Biochemist: The target is the biofilm development protein YmgB/AriR from Morganellaceae: MIQDSGQEKMLKQIEIETAAFNRIIHSILKVLTEEQRERIYHNLETISLTLVRDMKDDSDNKLYNREQTIREHALRLLSHESNE

The starting antibody Fv, numbered sequentially along each chain, is: VH: EVKLHQSGAELVNPGASVKISCKAPGYNFASFIIEWVKQRPGHGLEWIGEIKTFIGKTNYNEKFKDKATFTADTSSNTAYMQLSSLTSDDSAVYYCAKLLIVYWGQGTTVTVSS VL: DIELTQSPSSMYASLGERVTITCKASQDIDIYLNWFQQKPGKSPKTLIYHAKNLFDGVPSRFSGSGSGQDYSLIISSLEFEDMGIYYCLQHYTPPYTFGGGTKLELK

The predicted pose of the binder on its target:
């Protein structure tokens, strides 16, 4: 059995943990006011501003592309719940 | 480096419409909020509103909600502001800005002729 | 709407002088205040964001302070290149609003 992969088990565990996080986040977003949700967008822009300043010396854009992907997913999570 | 490039100056007739573009080259535009600002001599700087470009959510200053319309084209990394029913009061320099209004475009001068 | 009142509306100052420009908000805006410099025919350039954070490439003679309703921009030793108009902006609550500006001229 054993050569079944720790990699496959780890991927399934990550999927379960991600689903749990998403459910918690959506539950939290549902109890927020519109003003509080807008604060979260504003906070994400603050993080982006910091990252853009820090990435000036990222010559091959690897860090920038990764952080943009993370930000895009975070904004999609926020926009989904704001339509409750 | 974050650079915002706006479309060129416009000379337009009263009653017409104009569409100003704001492009962020080399970056995924869909992840950013674009702010729009008007500047007239004697009236200072006025926030027109914003668009969360990848989700299309807009927030307009009530003063401009019947004047300005925001759109975005994520495939070309470009945001747009359309100004409608132009009058002499709409003659101004219009700016786009990003990242908590820290990065500014170069401005677009709109002149409404008589 | 949150009103920002800048003081003074204009001033003359000498090279090397310490200059203070103030911005008072009509209500608490936490720290969500930016400072800009604008030269004729140019777009605004950010000096300070979130009350006290110096933006990249801005000379260290510029600093910002304040919280709540009262904010200041300080130029520790005025240089010839500092001539222009200075604006504050609150981005705490929409509609976001700007101060009326402070024109800084050299003697």
């Amino acid at each position: 059995m054993i050569q079944d992969s720790g990699q496959e088990k780890m991927l399934k565990q990550i999927e379960i943990e991600t689903a749990a996080f998403n459910r918690i986040i959506h539950s939290i977003l549902k109890v927020l006011t519109e003003e509080q949700r807008e604060r979260i967008y504003h906070n994400l822009e603050t993080i982006s501003l910091t990252l853009v300043r820090d990435m000036k010396d990222d010559s091959d854009n690897k860090l920038y592309n990764r952080e943009q992907t993370i930000r895009e997913h975070a904004l999609r999570l926020l926009s989904h719940e704001s339509n409750e | 480096e974050v650079k915002l490039h706006q479309s060129g100056a416009e000379l337009v007739n009263p009653g017409a419409s104009v569409k100003i573009s704001c492009k962020a080259p080399g970056y995924n535009f869909a992840s950013f909020i674009i702010e729009w600002v008007k500047q007239r001599p004697g009236h200072g700087l006025e926030w027109i509103g914003e668009i969360k470009t990848f989700i299309g959510k807009t927030n307009y200053n009530e003063k401009f909600k019947d004047k300005a319309t925001f759109t975005a084209d994520t495939s070309s990394n470009t945001a747009y502001m359309q100004l409608s029913s132009l009058t002499s009061d709409d003659s101004a320099v219009y700016y786009c800005a990003k990242l908590l209004i820290v990065y500014w475009g170069q401005g677009t001068t709109v002149t409404v002729s008589s | 709407d949150i009103e920002l009142t800048q003081s003074p509306s204009s001033m003359y100052a000498s090279l090397g002088e310490r200059v203070t420009i103030t911005c008072k908000a009509s209500q608490d805006i936490d720290i969500y205040l930016n400072w800009f410099q604008q030269k004729p025919g140019k777009s605004p350039k950010t000096l300070i964001y979130h009350a006290k954070n110096l933006f990249d490439g801005v000379p260290s003679r510029f600093s910002g302070s304040g919280s709540g309703q009262d904010y200041s921009l300080i130029i520790s030793s005025l240089e010839f290149e500092d001539m222009g108009i200075y604006y504050c902006l609150q981005h705490y609550t929409p509609p976001y609003t700007f101060g009326g500006g402070t024109k800084l001229e050299l003697k």

Structural biologist: Every structure here, and every verdict on whether binding rises, falls or holds, is computed rather than measured.

Biochemist: What happens with heavy-chain Ser31Asp and Leu100Ser plus light-chain His50Tyr?

Structural biologist: Computed binding goes down sharply. Originally, the Ser31 backbone hydrogen-bonds to target Arg71, Leu100 packs against target His42, Glu45 and Thr46, and His50 rests on Thr46. The mutant cannot be placed reliably, so no single mutation takes the blame.

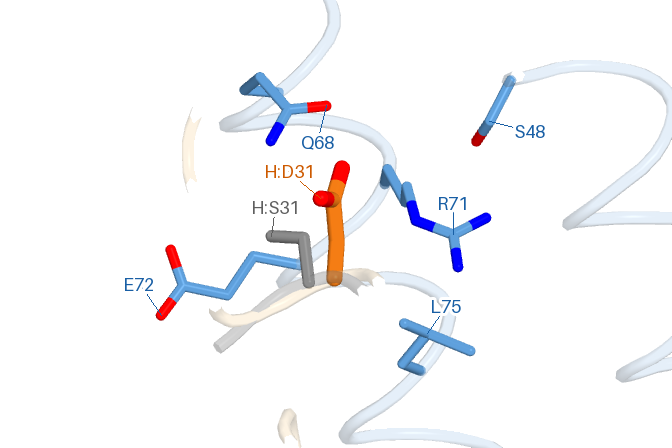
Heavy-chain Ser31Asp, overlaid on the earlier pose near target Arg71 and Glu72, with the old side chain gray, the new orange and target residues blue. Dashes in these pictures mark polar contacts in a single prediction; only those that persist from model to model count as bonds in the text.

Biochemist: And heavy-chain Ser31Ala, Phe54Ser and Tyr103Phe?

Structural biologist: That ranks worse. Besides Ser31's backbone bond, the template has only glancing contacts here: Phe54 near target Leu75, Tyr103 near target Leu49. The mutant's pose is uncertain, leaving the drop unexplained.

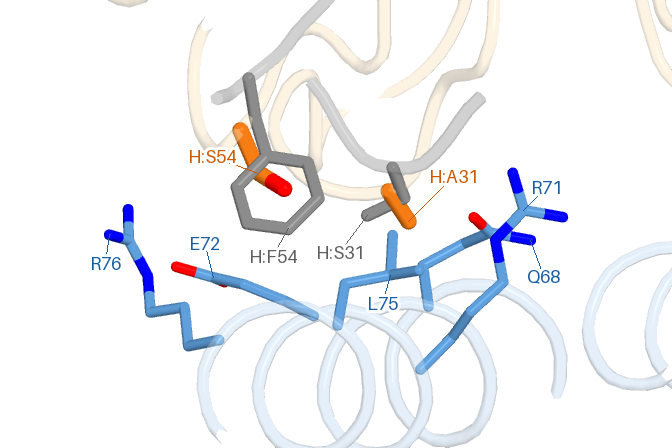
Heavy-chain Ser31Ala and Phe54Ser near target Arg71, Glu72 and Leu75.

Biochemist: What about light-chain Pro94Phe, in CDR-L3?

Structural biologist: Predicted affinity is higher, and this becomes the template. Proline makes no lasting contact, whereas phenylalanine packs against target Glu38, which also gains a hydrogen bond from heavy-chain Asn59. The longer reach probably helps.

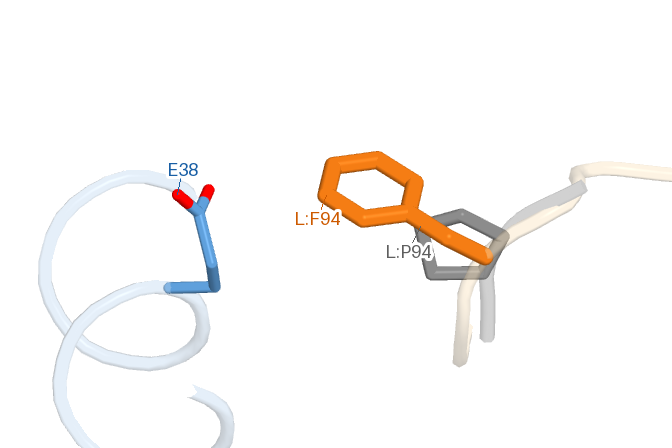
Light-chain Pro94Phe beside target Glu38.

Biochemist: How do heavy-chain Asn28Ile, Phe29Ser, Phe32Trp and Phe54Trp fare?

Structural biologist: The modelled interaction gets stronger, and all are carried forward. In CDR-H1, Ile28 packs on target Asn65 and Gln68, where asparagine only grazed the surface. Ser29 hydrogen-bonds to target Arg71 and Glu72, where phenylalanine had no steady partner. Trp32 keeps only Arg71 from phenylalanine's broader patch. In CDR-H2, position 54 moves from target Glu72, Leu75 and Arg76 to Tyr41 and Leu75, and hydrogen-bonds to Ser79, something an indole can do and a phenyl ring cannot. Their separate contributions are unknown.

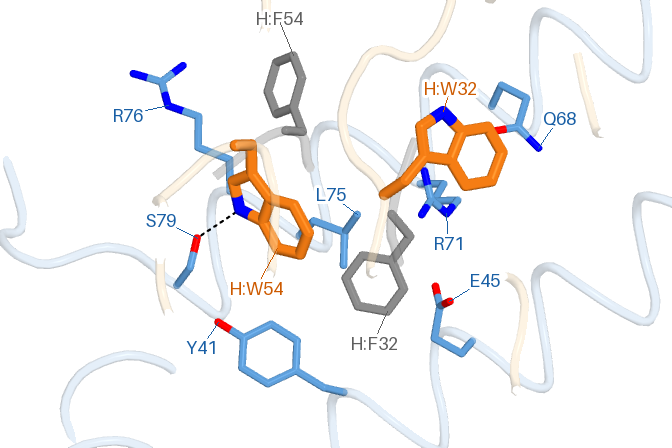
Heavy-chain Phe54Trp and Phe32Trp near target Tyr41, Arg71, Leu75 and Ser79.

Biochemist: What does light-chain His91Thr do?

Structural biologist: It is predicted to bind far worse, so histidine stays. His91 hydrogen-bonds to target His42 through both backbone and side chain. With threonine, no dependable pose emerges to show what changes.

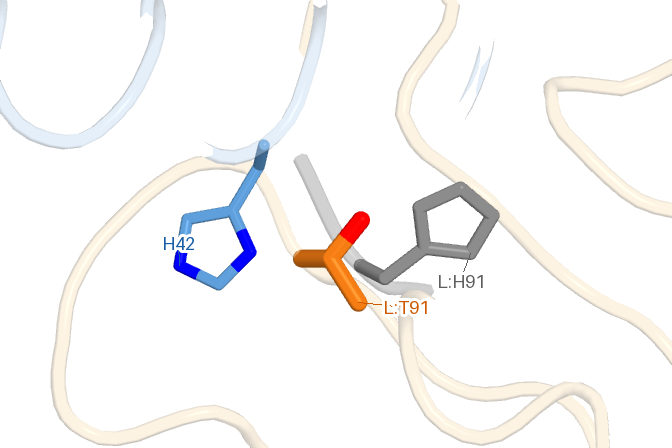
Light-chain His91Thr beside target His42.

Biochemist: And heavy-chain Ser29Thr and Leu99Gln with light-chain Tyr32Ser?

Structural biologist: Computed binding goes up, giving a new template. Gln99, in CDR-H3, keeps leucine's packing on target Leu49 and trades contact with Ser48 for a hydrogen bond to Glu45; an amide plausibly suits that mixed greasy and acidic surface. Thr29 packs on target Gln68 and Glu72 without serine's hydrogen bonds, and Ser32 largely gives up tyrosine's contact with target His42. The gain belongs to the set.

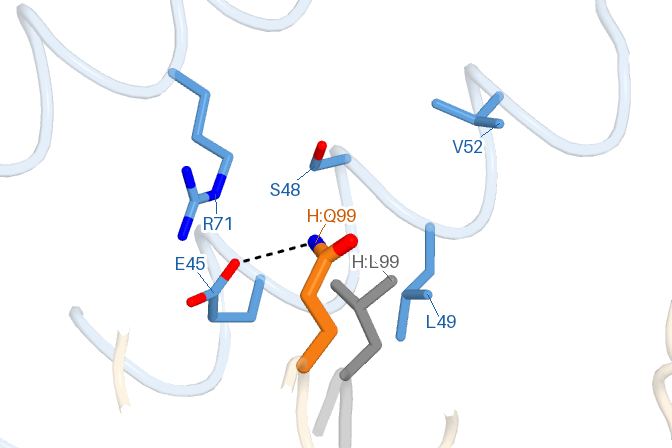
Heavy-chain Leu99Gln near target Glu45, Ser48 and Leu49.

Biochemist: What about heavy-chain Lys52Arg?

Structural biologist: Predicted affinity is much lower. Both residues form a salt bridge with target Glu38 and pack on Tyr41, but heavy-chain Lys57 and Asn59 lose their bonds to Glu38. The bulkier guanidinium may disturb its neighbours, though contacts are gained elsewhere and the size of the drop is hard to explain.

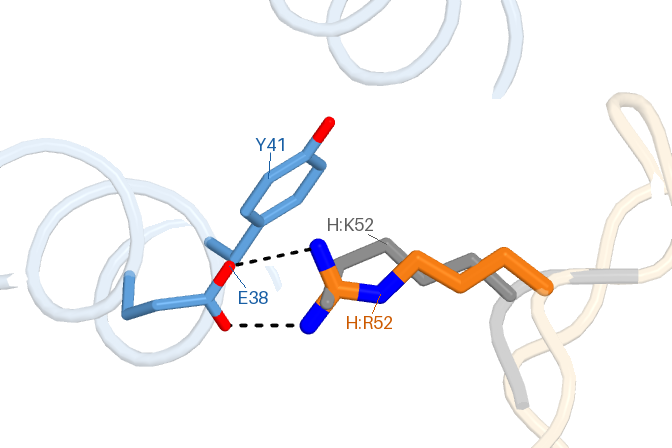
Heavy-chain Lys52Arg with target Glu38 and Tyr41.

Biochemist: And heavy-chain Asn59Tyr?

Structural biologist: It ranks about the same, and the template stands. Asparagine's hydrogen bond to target Glu38 disappears and tyrosine finds no steady partner, suggesting that bond matters little.

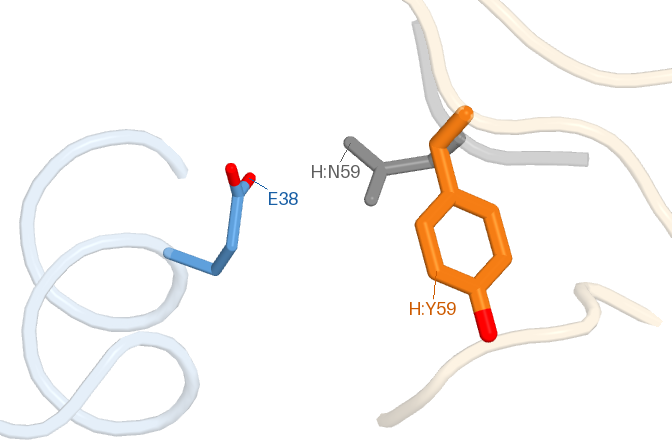
Heavy-chain Asn59Tyr near target Glu38.

Biochemist: What does light-chain His91Thr do on the current template?

Structural biologist: Here it is predicted to bind better, and it is kept. Threonine preserves both kinds of hydrogen bond to target His42. Light-chain Asp30 gains a salt bridge and Ser32 a hydrogen bond to target Arg39, although some bonds elsewhere lapse. Position 32 was tyrosine in the earlier attempt, so threonine's value may depend on its neighbours, though the heavy chain has changed too.

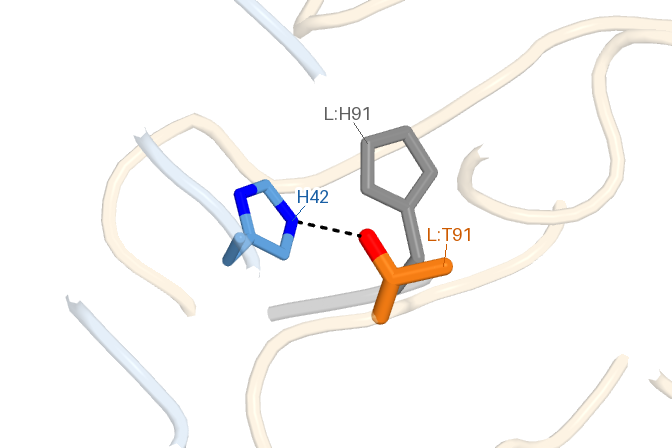
Light-chain His91Thr with target His42.

Biochemist: How about heavy-chain Ile28Asn, Thr29Ser, Trp32Gln and Gln99Leu?

Structural biologist: The modelled interaction gets much weaker. Asn28 loses the packing on target Asn65, Ser29 keeps only the hydrogen bond to target Glu72, and Gln32 merely brushes target Arg71, where tryptophan packed. Leu99 still meets target Leu49 but cannot hydrogen-bond to Glu45. Any of these losses could contribute.

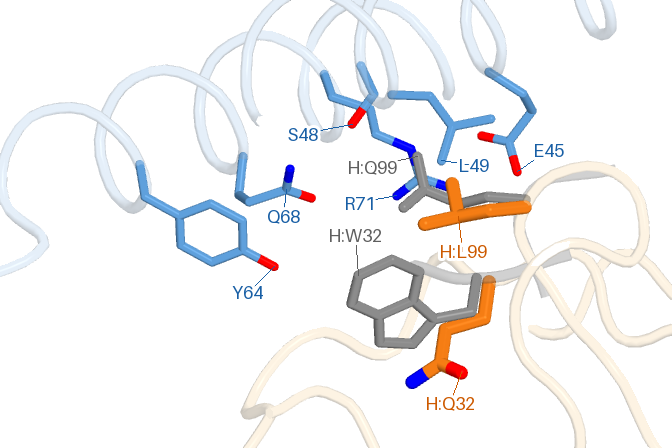
Heavy-chain Gln99Leu and Trp32Gln near target Glu45, Leu49 and Arg71.

Biochemist: And heavy-chain Ile33Pro, Trp54Tyr and Gln99Leu with light-chain Ser32Tyr?

Structural biologist: That ranks far worse. In the template, Ile33 and Trp54 pack on target Tyr41, Gln99 bonds to target Glu45, and Ser32 to target Arg39. Proline might also strain CDR-H1, but without a trustworthy pose the cause stays open.

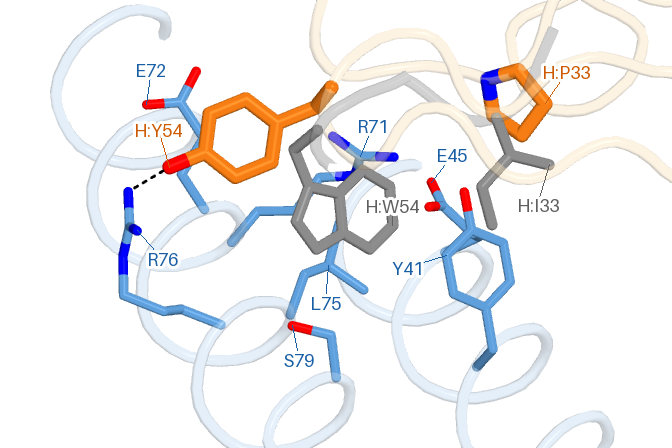
Heavy-chain Trp54Tyr and Ile33Pro near target Tyr41, Leu75 and Ser79.

Biochemist: What comes of heavy-chain Lys57Arg?

Structural biologist: Computed binding holds roughly level, so lysine stays. Its salt bridge with target Glu34 gives way to a hydrogen bond from arginine to target Ser82, apparently an even trade.

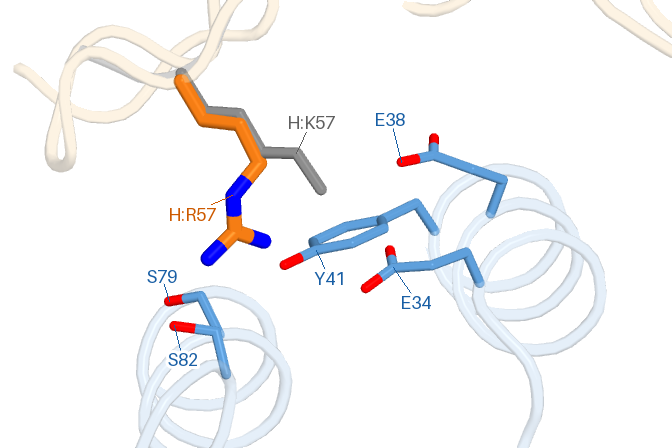
Heavy-chain Lys57Arg near target Glu34 and Ser82.

Biochemist: And light-chain Ala51Thr?

Structural biologist: Predicted affinity is essentially unchanged, and it is not adopted. Neither residue at this CDR-L2 position steadily touches the target.

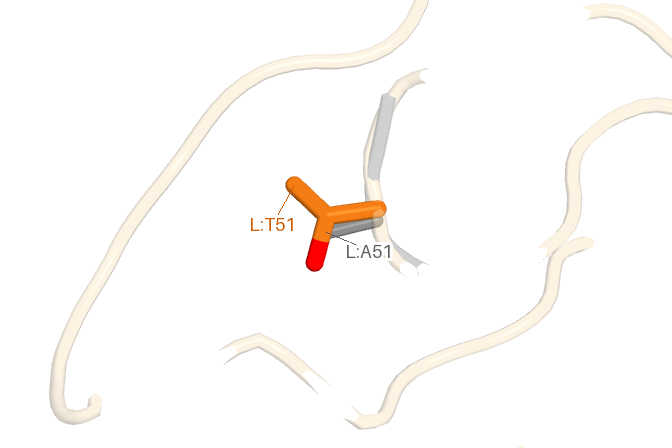
Light-chain Ala51Thr, with no target residue close enough to draw.

Biochemist: What about light-chain Phe94Lys?

Structural biologist: The ranking barely moves, and phenylalanine remains. Packing on target Glu38 becomes a salt bridge. Reaching that glutamate seems to matter more than the means, perhaps because burying charges offsets their attraction.

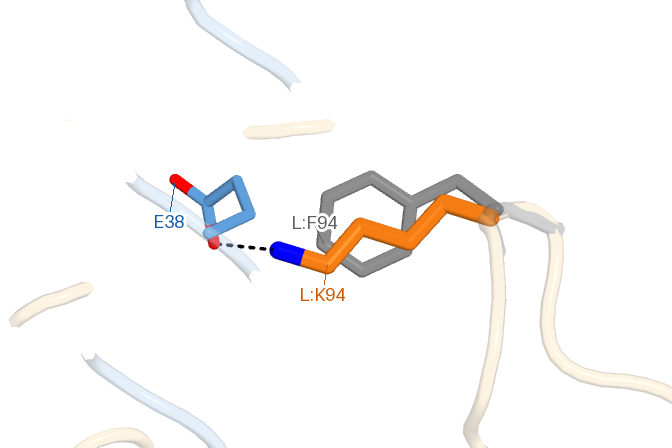
Light-chain Phe94Lys beside target Glu38.

Biochemist: And light-chain Ser32Tyr alone?

Structural biologist: Computed binding goes down. Tyrosine packs on target His42, but serine's hydrogen bond to target Arg39 goes, as does light-chain Asp30's salt bridge to it. A small residue probably lets CDR-L1 engage that arginine.

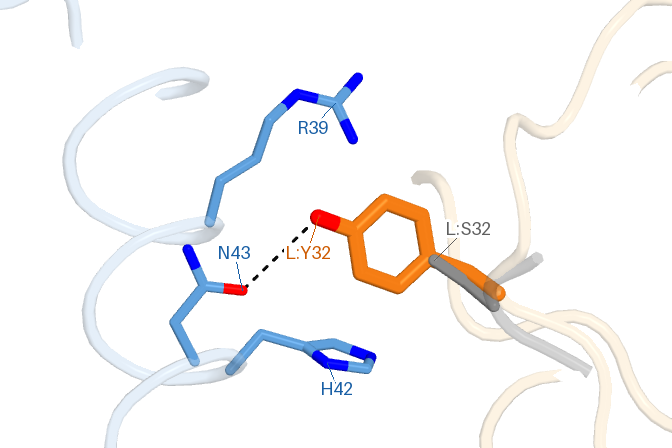
Light-chain Ser32Tyr near target Arg39 and His42.

Biochemist: How do heavy-chain Ile33Val and Leu100Lys fare with light-chain Phe55Pro and Asp56Lys?

Structural biologist: They are predicted to bind worse. The shorter Val33 loses target Tyr41, while Lys100 packs on target His42 and Glu45 like leucine, adding no salt bridge. Positions 55 and 56 only skim target Arg53 before and after, but light-chain Leu54 loses its backbone bond to it, and the light-chain Asp30 salt bridge also breaks. No culprit is isolated.

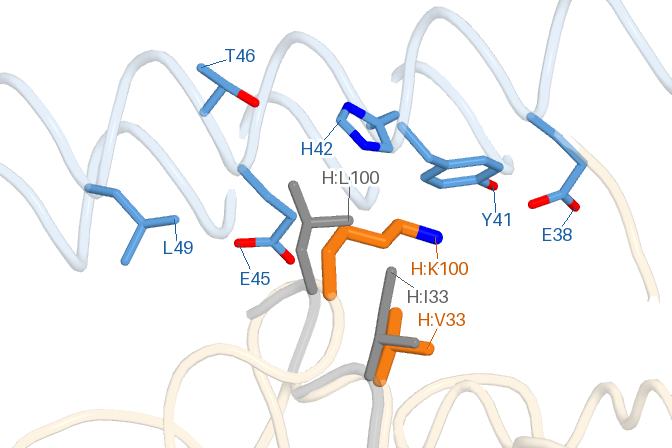
Heavy-chain Leu100Lys and Ile33Val near target Tyr41, His42 and Glu45.

Biochemist: And heavy-chain Thr29Ser, Ser31Ala and Trp32Gln?

Structural biologist: The modelled interaction stays about as strong, and the template is retained. Ser29 still hydrogen-bonds to target Glu72. Ala31 keeps the backbone bond to target Arg71 but loses the hydroxyl's bonds to Glu72 and Arg76, and Gln32 loses tryptophan's packing on Arg71. This tolerance suggests that Ile28Asn, Gln99Leu or both drove the earlier drop involving Thr29Ser and Trp32Gln.

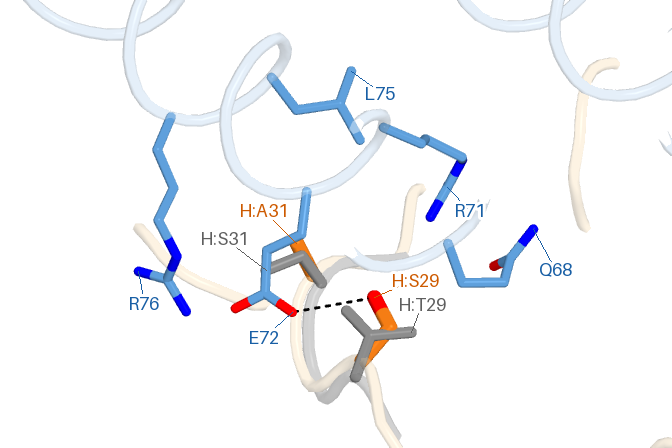
Heavy-chain Ser31Ala and Thr29Ser near target Arg71, Glu72 and Arg76.

Biochemist: Which design is best overall?

Structural biologist: The template carrying heavy-chain Asn28Ile, Phe29Thr, Phe32Trp, Phe54Trp and Leu99Gln, with light-chain Tyr32Ser, His91Thr and Pro94Phe. It ranks far better than the start, with a confidently predicted interface: VH: EVKLHQSGAELVNPGASVKISCKAPGYITASWIIEWVKQRPGHGLEWIGEIKTWIGKTNYNEKFKDKATFTADTSSNTAYMQLSSLTSDDSAVYYCAKQLIVYWGQGTTVTVSS VL: DIELTQSPSSMYASLGERVTITCKASQDIDISLNWFQQKPGKSPKTLIYHAKNLFDGVPSRFSGSGSGQDYSLIISSLEFEDMGIYYCLQTYTFPYTFGGGTKLELK

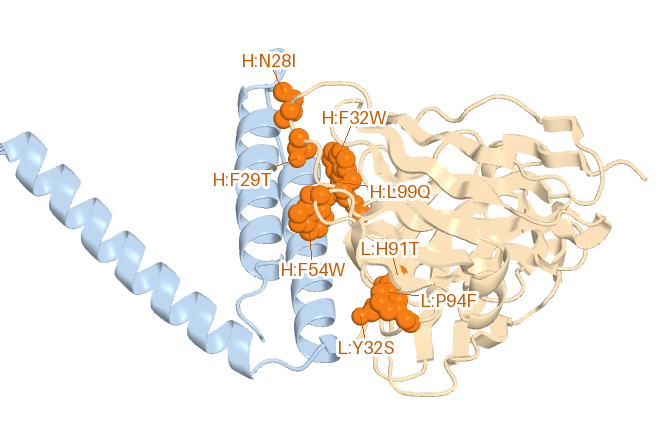
The final complex, target pale blue and binder pale orange, with side chains that differ from the start as orange spheres.

Biochemist: So what does this target want from a binder?

Structural biologist: The predictions favor matching its helical surface patch by patch. Target Glu38 suits lysine at heavy-chain 52 and a long side chain, aromatic or basic, at light-chain 94. Target Arg39 and His42 suit light-chain Asp30, a small polar residue at 32 and, in that setting, threonine at 91.

Less certainly, since the mutations came in groups, they favor bulky hydrophobic residues at heavy-chain 33 and 54 against target Tyr41, an amide at heavy-chain 99 spanning target Glu45 and Leu49, and isoleucine at heavy-chain 28 against target Asn65. CDR-H1 also holds target Arg71 and Glu72, with some freedom at positions 29, 31 and 32.

They disfavor arginine at heavy-chain 52 and, once target Arg39 is engaged, tyrosine at light-chain 32. They also warn against judging a mutation apart from its background, since the same one can rank worse on one template and better on another.